Redesigning a minibinder for barstar, swap by swap

The target is barstar, the ribonuclease (barnase) inhibitor, from Butyrivibrio.

Target sequence: MEKVFYIDLSGIKSKEEFHNALERELPLPEYYGGNLDALYDVLTDVSDEWNIIFYNSSDLKLGMEKYFSSFEKLCRNVTRENECVRIRIYP

Starting minibinder sequence: MSEIERAIDELERELGDKYRRFFKIMRRLVRRAKKYSKEYLKKRAEYLMRKWREFIRSVEDPEDGRKLLELTEKAKEYIKREYGLEDLQ

Folding the sequences together gives this model.
């Protein structure tokens, strides 16, 4: 059964706030360390069907351009490695 | 190639694609283990051991289930020995 998650990225100004938003909306395992490497491990460990929809991403992209680029690359790598996870990122 | 990677590959050849994600995730844990701190490795390994045991309880073929569980315990013992995680689990 597919689980759908909607993650509002508006108003995020730091890496900490970004991962706090994820922790609020995703059922993250106890090993989650609040960084992109840990996020990759979580998303590639998922065996259920997950559909994750990130939205209001424009401010994060503009304010944290390099980090957002790393996050986008991570999402592409996850969907290539784990067919159970779909990810969409919307402005 | 480590002893546990050989064990993973051997059982995958025997059981086929039926449990592909099980073998893929286990192989990934073993291959990336040295990149992690002991604390992170312990937490992630304990999480995965729990999820694998849960998955195994749902396996229809009891012979397959026994073999997958045996491999799971071998992976745990390998991680404990190689990374000094004496109370892993």
């Amino acid at each position: 059964m597919e689980k759908v998650f909607y993650i509002d990225l508006s108003g995020i100004k730091s890496k900490e706030e970004f991962h706090n938003a994820l922790e609020r909306e995703l059922p993250l395992p106890e090993y989650y360390g609040g960084n992109l490497d840990a996020l990759y491990d979580v998303l590639t460990d998922v065996s259920d069907e997950w559909n994750i929809i990130f939205y209001n991403s424009s401010d994060l992209k503009l304010g944290m351009e390099k980090y957002f680029s790393s996050f986008e690359k991570l999402c592409r790598n996850v969907t290539r490695e784990n067919e159970c996870v779909r990810i969409r990122i919307y402005p | 190639m480590s002893e546990i990677e050989r064990a993973i590959d051997e059982l995958e050849r025997e059981l086929g694609d039926k449990y592909r994600r099980f073998f893929k995730i286990m192989r990934r844990l073993v291959r990336r283990a040295k990149k992690y701190s002991k604390e992170y490795l312990k937490k992630r390994a304990e999480y995965l051991m729990r999820k694998w045991r849960e998955f195994i309880r749902s396996v229809e073929d009891p012979e397959d289930g026994r073999k997958l569980l045996e491999l799971t315990e071998k992976a745990k013992e390998y991680i404990k020995r190689e990374y000094g995680l004496e109370d892993l689990q």

Every structure and binding outcome described here comes from computational prediction, not from measurement.

What happens if the binder changes arginine 21 to leucine and tyrosine 40 to leucine? The pair is computed to be strongly unfavorable, so the starting design remains the baseline, the best design so far. In it, Arg21 on helix 2 hydrogen-bonds to the target's Asn82 and the backbone of Thr44 and Val46. Binder Tyr40 on helix 3 rests against target Tyr31 and hydrogen-bonds to Asp41. Leucine side chains cannot make such bonds, and no reliable binding arrangement emerges, though either swap could be responsible.

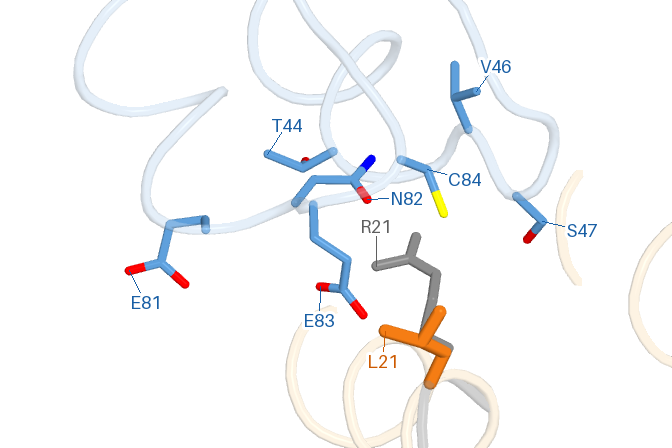
Arginine 21 to leucine, overlaid on the baseline pose near target Thr44, Val46 and Asn82, with the old side chain gray, the new one orange and target residues blue. Only one of the repeated predictions is pictured each time, with dashes for its possible hydrogen bonds; a bond that most other predictions lack is treated as absent in the text.

What about aspartate 61 to asparagine? This swap is computed to be neutral, and the baseline stays. The residue lies in a binder loop and makes no lasting contact with barstar, with or without its negative charge.

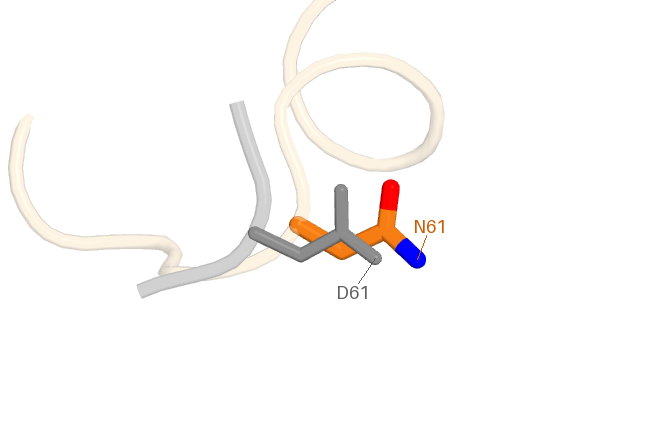
Aspartate 61 to asparagine, with no target residue close enough to draw.

How does tyrosine 47 to threonine fare? It is computed to be strongly unfavorable and is dropped. The ring of Tyr47, on binder helix 3, lies against the target's loop residues Pro29 and Tyr31. With threonine, the binder cannot be placed with confidence. Proline and tyrosine both make good partners for an aromatic face, which a short, branched side chain probably cannot replace.

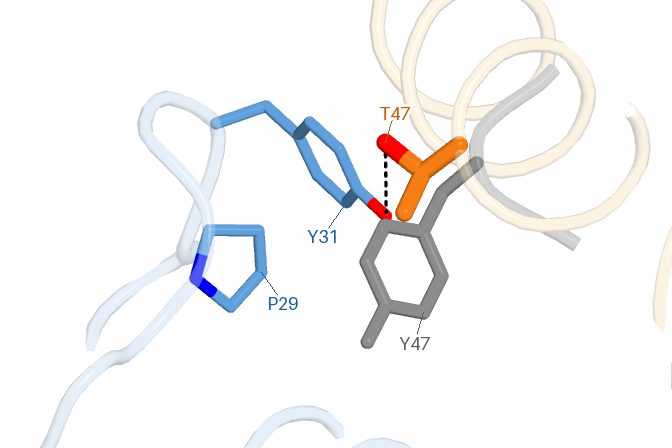
Tyrosine 47 to threonine, beside target Pro29 and Tyr31.

Does swapping leucine 68 to methionine help? The design is computed to be about level with the baseline, which keeps its leucine. Neither side chain consistently reaches the target from this spot on helix 4. Binder Tyr40 picks up a contact with target Ala38, to no evident benefit.

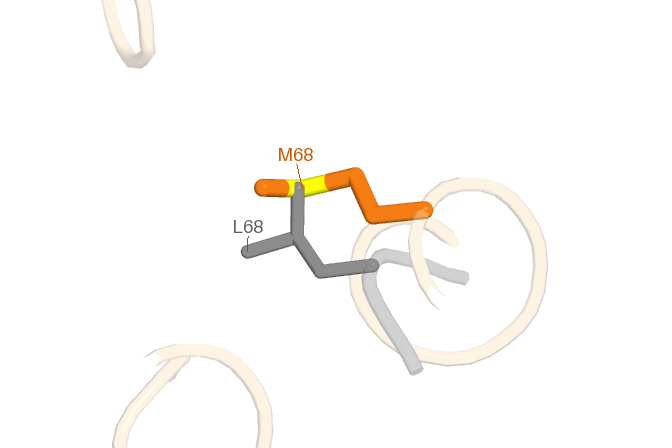
Leucine 68 to methionine, with no target residue within drawing range.

What comes of arginine 21 to asparagine together with arginine 28 to asparagine? The combination is computed to be favorable, and both helix 2 swaps enter the baseline. Asn21 gives up the arginine's hydrogen bonds and sits against target Ser47. The old Arg28 touches the target's Tyr40, forms a salt bridge with Asp41 and hydrogen-bonds to Thr44, whereas Asn28 hydrogen-bonds to target Asp45 and the Thr44 backbone.

One helical turn along, binder Arg32 gains a hydrogen bond to target Thr44 and a salt bridge with Glu81. A shorter neighbor may give it room, but neither swap can be credited alone.

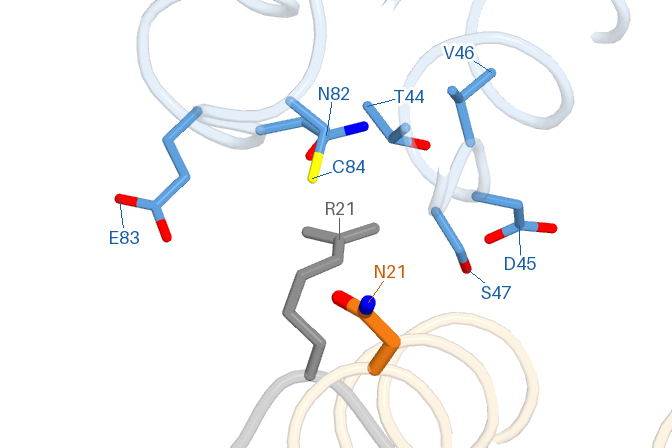
Arginine 21 to asparagine, near target Thr44, Val46, Ser47 and Asn82.

What if those positions change again, asparagine 21 to histidine and asparagine 28 to methionine? This design is computed to be unfavorable, so the asparagines stay. His21 still touches target Ser47 and adds a hydrogen bond to the Val46 backbone. Met28 trades the asparagine's hydrogen bonds for packing against the target's Tyr40 and Thr44, while binder Arg32 loses its links to Thr44 and Glu81. Those polar losses may outweigh the new contacts.

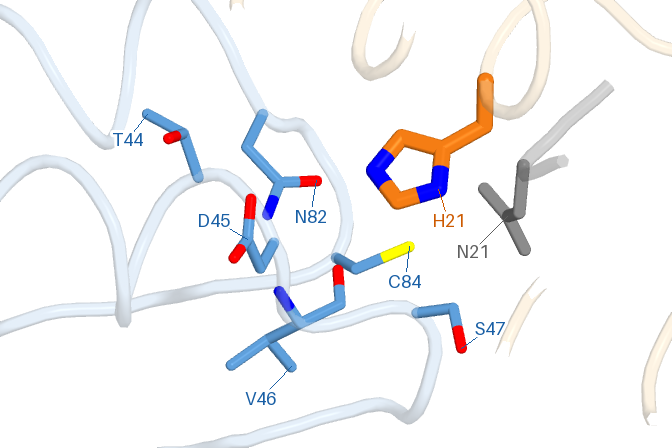
Asparagine 21 to histidine, near target Val46 and Ser47.

What does arginine 44 to phenylalanine do? The swap is computed to be strongly unfavorable and is set aside. From helix 3, Arg44 lies against the target's Tyr31 and Asp41, hydrogen-bonds to Tyr31 and forms a salt bridge with Asp45. The phenylalanine design yields no convincing complex, plausibly because a bare ring offers these acidic residues neither a charge nor a hydrogen bond.

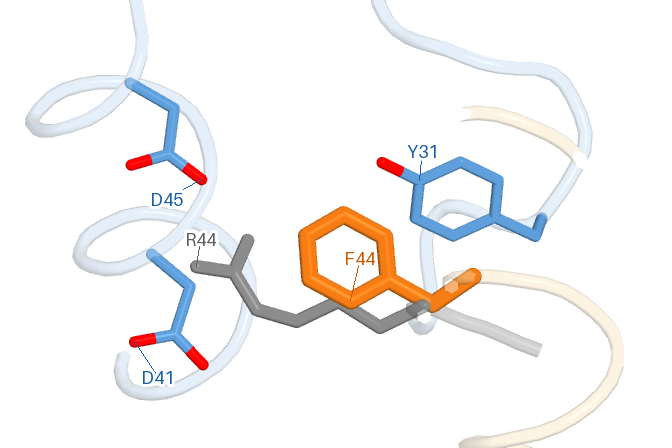
Arginine 44 to phenylalanine, beside target Tyr31, Asp41 and Asp45.

And arginine 44 to aspartate? This too is computed to be strongly unfavorable, leaving the binder's position uncertain and Arg44 in the baseline. The swap puts a short, negative side chain where a long, positive one meets target Asp41 and Asp45, so repulsion probably compounds the loss of the salt bridge.

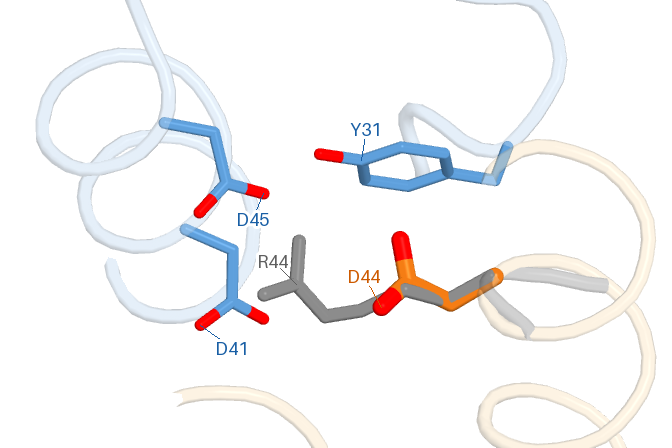
Arginine 44 to aspartate, overlaid on the baseline pose beside target Tyr31, Asp41 and Asp45.

How does helix 2 take isoleucine 25 to lysine? The result is computed to be unfavorable, and isoleucine stays. Ile25 simply rests against target Asp45. Lysine keeps that contact and adds hydrogen bonds to the target's Ser47 and the backbone of Asp45 and Val46, but binder Arg32 loses hold of Thr44 and Glu81. A swap that looks attractive locally seems to cost more elsewhere.

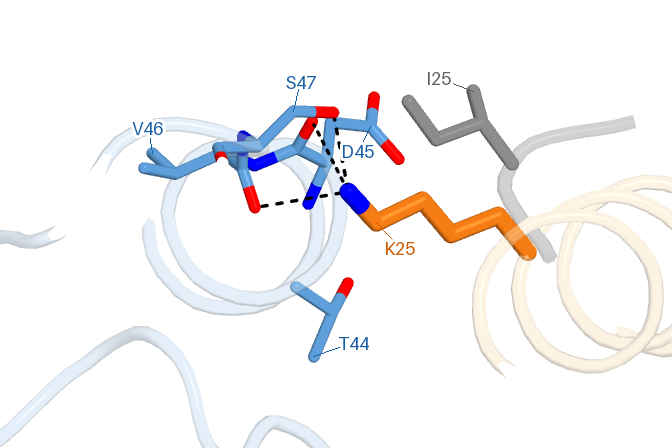
Isoleucine 25 to lysine, near target Thr44, Asp45, Val46 and Ser47.

What about isoleucine 25 to valine? This is computed to be neutral and is not carried forward. Valine is one carbon smaller but similarly branched and nonpolar, and it still sits against target Asp45, apparently doing the same job.

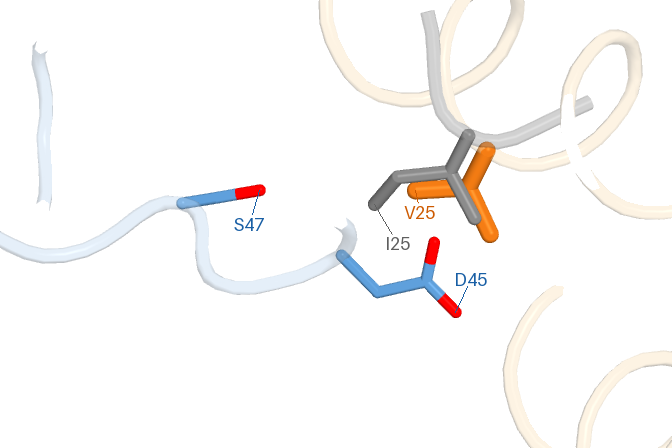
Isoleucine 25 to valine, near target Asp45 and Ser47.

What follows from swapping arginine 32 to asparagine? The design is computed to be strongly unfavorable, and the baseline holds. Arg32 reaches from helix 2 to lie against the target's Tyr40, hydrogen-bond to Thr44 and form salt bridges with Asp41 and Glu81. Asparagine has neither that reach nor that charge, which may be why no dependable binding arrangement appears.

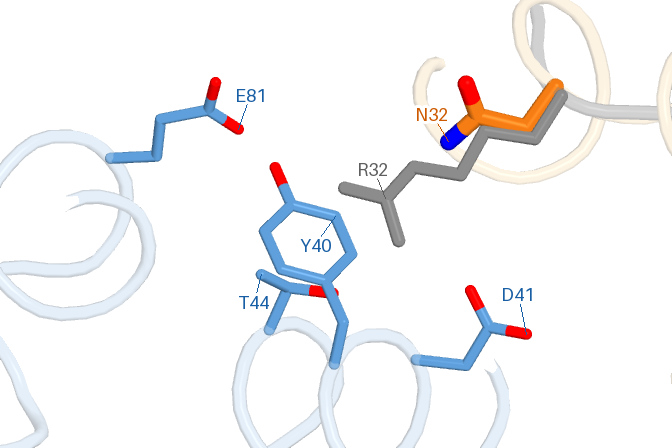
Arginine 32 to asparagine, among target Tyr40, Asp41, Thr44 and Glu81.

What if helix 3 changes tyrosine 40 to arginine and arginine 44 to tyrosine? The exchange is computed to be roughly neutral and is not adopted. Arg40 forms a salt bridge with target Asp41 in place of the tyrosine's hydrogen bond and its packing against Tyr31 and Ala38. Tyr44 still touches target Tyr31 and meets Asp45 with a hydrogen bond instead of a salt bridge. Binder Arg32 shifts from the target's Tyr40 and Glu81 toward Asp41 and Asp45, and binder Tyr36 stops packing against Asp41.

Position 44 can therefore do without arginine in this setting, perhaps because the tyrosine hydroxyl satisfies Asp45 while the positive charge moves just one turn away.

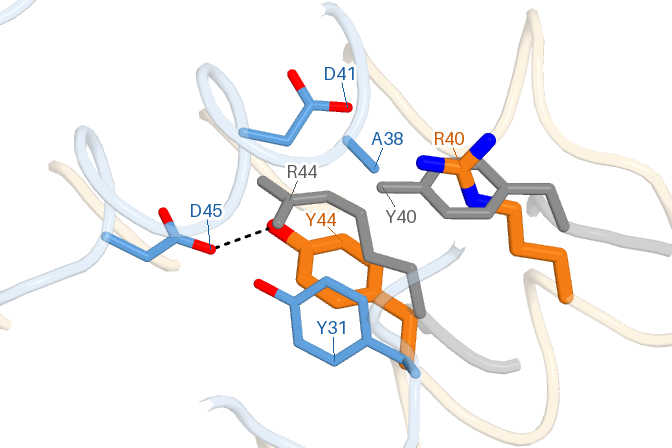
Tyrosine 40 to arginine and arginine 44 to tyrosine, beside target Tyr31, Ala38, Asp41 and Asp45.

Does tyrosine 47 to arginine help? It is computed to be strongly unfavorable, so Tyr47 remains. As with threonine, the prediction cannot settle on a placement for the binder. A long, flexible side chain seems no substitute for a ring against target Pro29 and Tyr31.

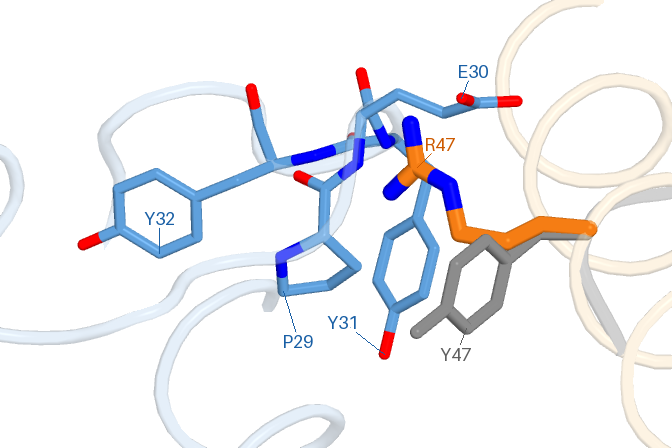
Tyrosine 47 to arginine, overlaid on the baseline pose near target Pro29, Glu30, Tyr31 and Tyr32.

How about arginine 32 to tyrosine? Computed to be strongly unfavorable, this swap gives no trustworthy complex and is discarded. Tyrosine is large and can donate a hydrogen bond, but it cannot form arginine's salt bridges with target Asp41 and Glu81. Together with the asparagine result, this suggests that positive charge matters here.

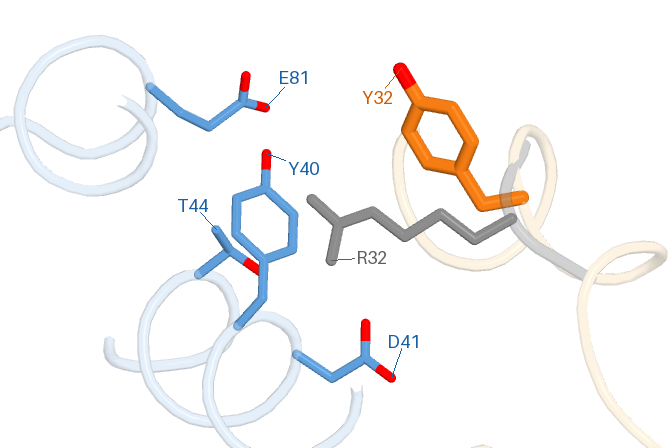
Arginine 32 to tyrosine, among target Tyr40, Asp41, Thr44 and Glu81.

What does lysine 24 to arginine do? The swap is computed to be strongly favorable and joins the baseline. Lys24, on helix 2, hydrogen-bonds to target Asn82. Arginine keeps that bond, nestles against Asn82 and also hydrogen-bonds to the Thr44 backbone. Elsewhere, binder Asn28 gains a hydrogen bond to target Glu81, and binder Tyr36 comes to rest on target Asp37. Since the charge is unchanged, the benefit likely stems from arginine's broad, flat tip, which can donate hydrogen bonds to more widely spaced partners.

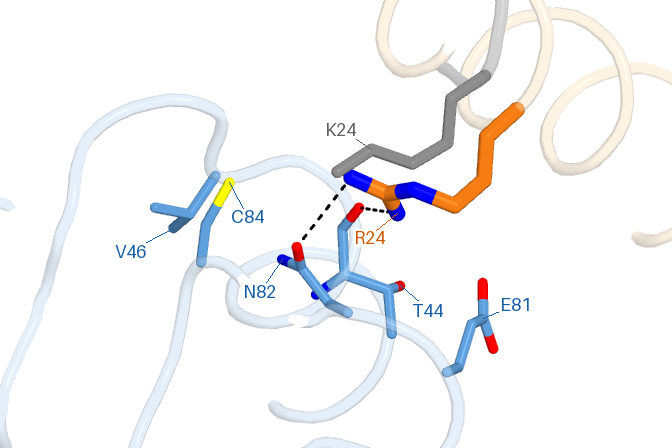
Lysine 24 to arginine, near target Thr44, Glu81 and Asn82.

With Arg24 in place, how does isoleucine 25 to lysine fare? This time it is computed to be strongly unfavorable, and Ile25 again stays. Lysine retains the contact with target Asp45 and hydrogen-bonds to Ser47, which binder Asn21 no longer touches. The binder's Arg32 and Lys35 pick up links to target Asp37, but Arg32 once more lets go of Thr44 and Glu81. That recurring loss is a plausible cause.

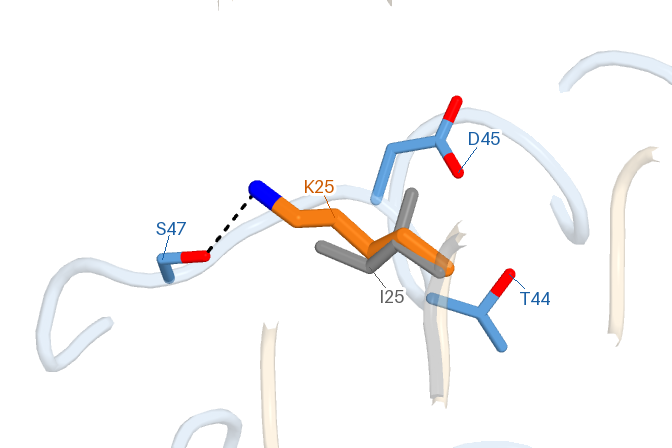
Isoleucine 25 to lysine, near target Thr44, Asp45 and Ser47.

What happens when the binder swaps tyrosine 40 to glutamine? The design is computed to be strongly unfavorable and goes no further. The tyrosine covers target Tyr31 and Ala38 and hydrogen-bonds to Asp41, while glutamine finds no consistent partner. Binder Tyr36 also loses its packing against target Asp37 and Asp41, and binder Asn21 leaves Ser47. A new salt bridge from binder Lys35 to Asp41 apparently cannot compensate.

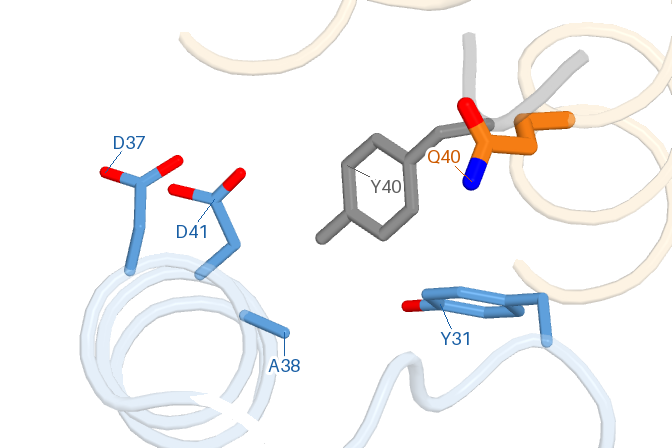
Tyrosine 40 to glutamine, near target Tyr31, Asp37, Ala38 and Asp41.

What about tyrosine 40 to glutamate along with lysine 43 to arginine? Together they are computed to be strongly unfavorable, and neither is kept. Both original helix 3 residues touch target Tyr31, and after the swaps the binder has no reliable placement. A negative charge facing target Asp41 is the natural suspect, although its effect cannot be separated from that of Arg43.

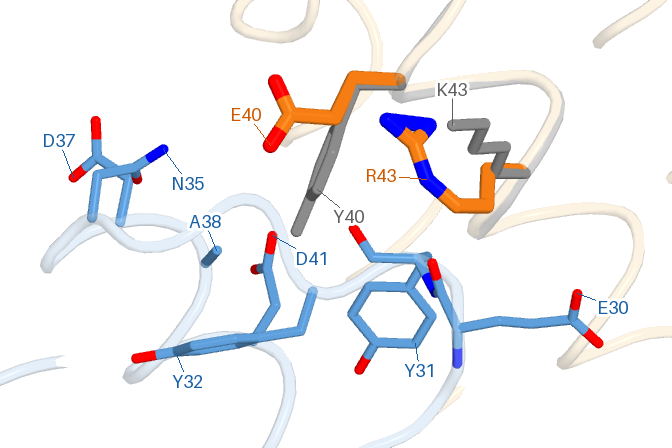
Tyrosine 40 to glutamate and lysine 43 to arginine, overlaid on the baseline pose near target Glu30, Tyr31, Ala38 and Asp41.

How does tyrosine 36 to lysine turn out? It is computed to be favorable and becomes part of the baseline. From a binder loop, Tyr36 leans on target Asp37 and Asp41 and hydrogen-bonds to Asp41. Lysine replaces these contacts with a salt bridge to Asp41. Pairing charges seems to suit this acidic patch better, even though binder Asn21 loses touch with target Ser47.

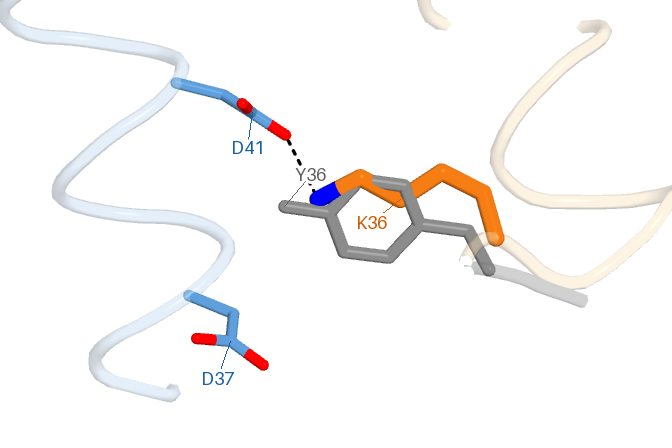
Tyrosine 36 to lysine, beside target Asp37 and Asp41.

That design is the best overall, carrying arginine 21 to asparagine, lysine 24 to arginine, arginine 28 to asparagine and tyrosine 36 to lysine. Relative to the start it is computed to be strongly favorable, and its interface is predicted with confidence.

Final minibinder sequence: MSEIERAIDELERELGDKYRNFFRIMRNLVRRAKKKSKEYLKKRAEYLMRKWREFIRSVEDPEDGRKLLELTEKAKEYIKREYGLEDLQ

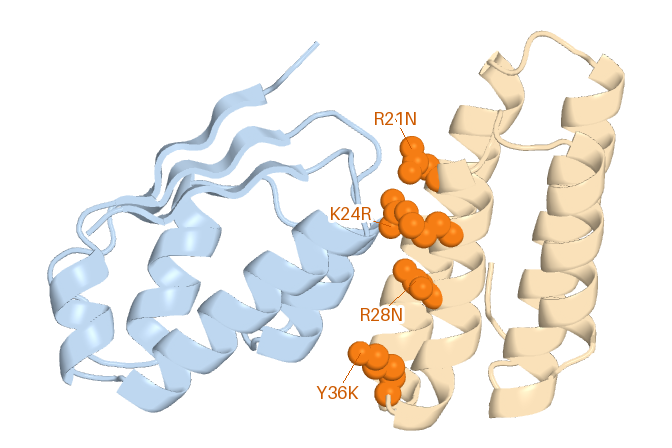
The whole final complex, with barstar pale blue, the binder pale orange and side chains that differ from the start shown as orange spheres.

Against this barstar, the predictions favor well-placed positive side chains facing the acidic surface and aromatic rings around target Tyr31. On binder helix 2, that means arginine at 24 to link target Thr44 and Asn82, and arginine at 32 to span Asp41 and Glu81. Position 25 suits a branched, nonpolar isoleucine or valine, asparagines are the best pair tried at 21 and 28, and loop position 36 prefers lysine to tyrosine. On helix 3, the predictions favor Tyr47 against target Pro29 and Tyr31, plus a tyrosine and an arginine at 40 and 44, in either order, to meet Tyr31, Asp41 and Asp45. The binder's Arg20, Lys43, Leu48 and Arg50 contact target Glu83, Tyr31, Asp45 and Glu30 respectively, though none is tested alone.

The predictions argue against acidic residues facing target Asp41 and Asp45, against removing the binder's ring at 47 or its charge at 32, and against glutamine at 40 or lysine at 25. They also suggest judging each swap across the whole interface, since extra local hydrogen bonds do not pay off in the designs where Arg32 loses both Thr44 and Glu81 on the target.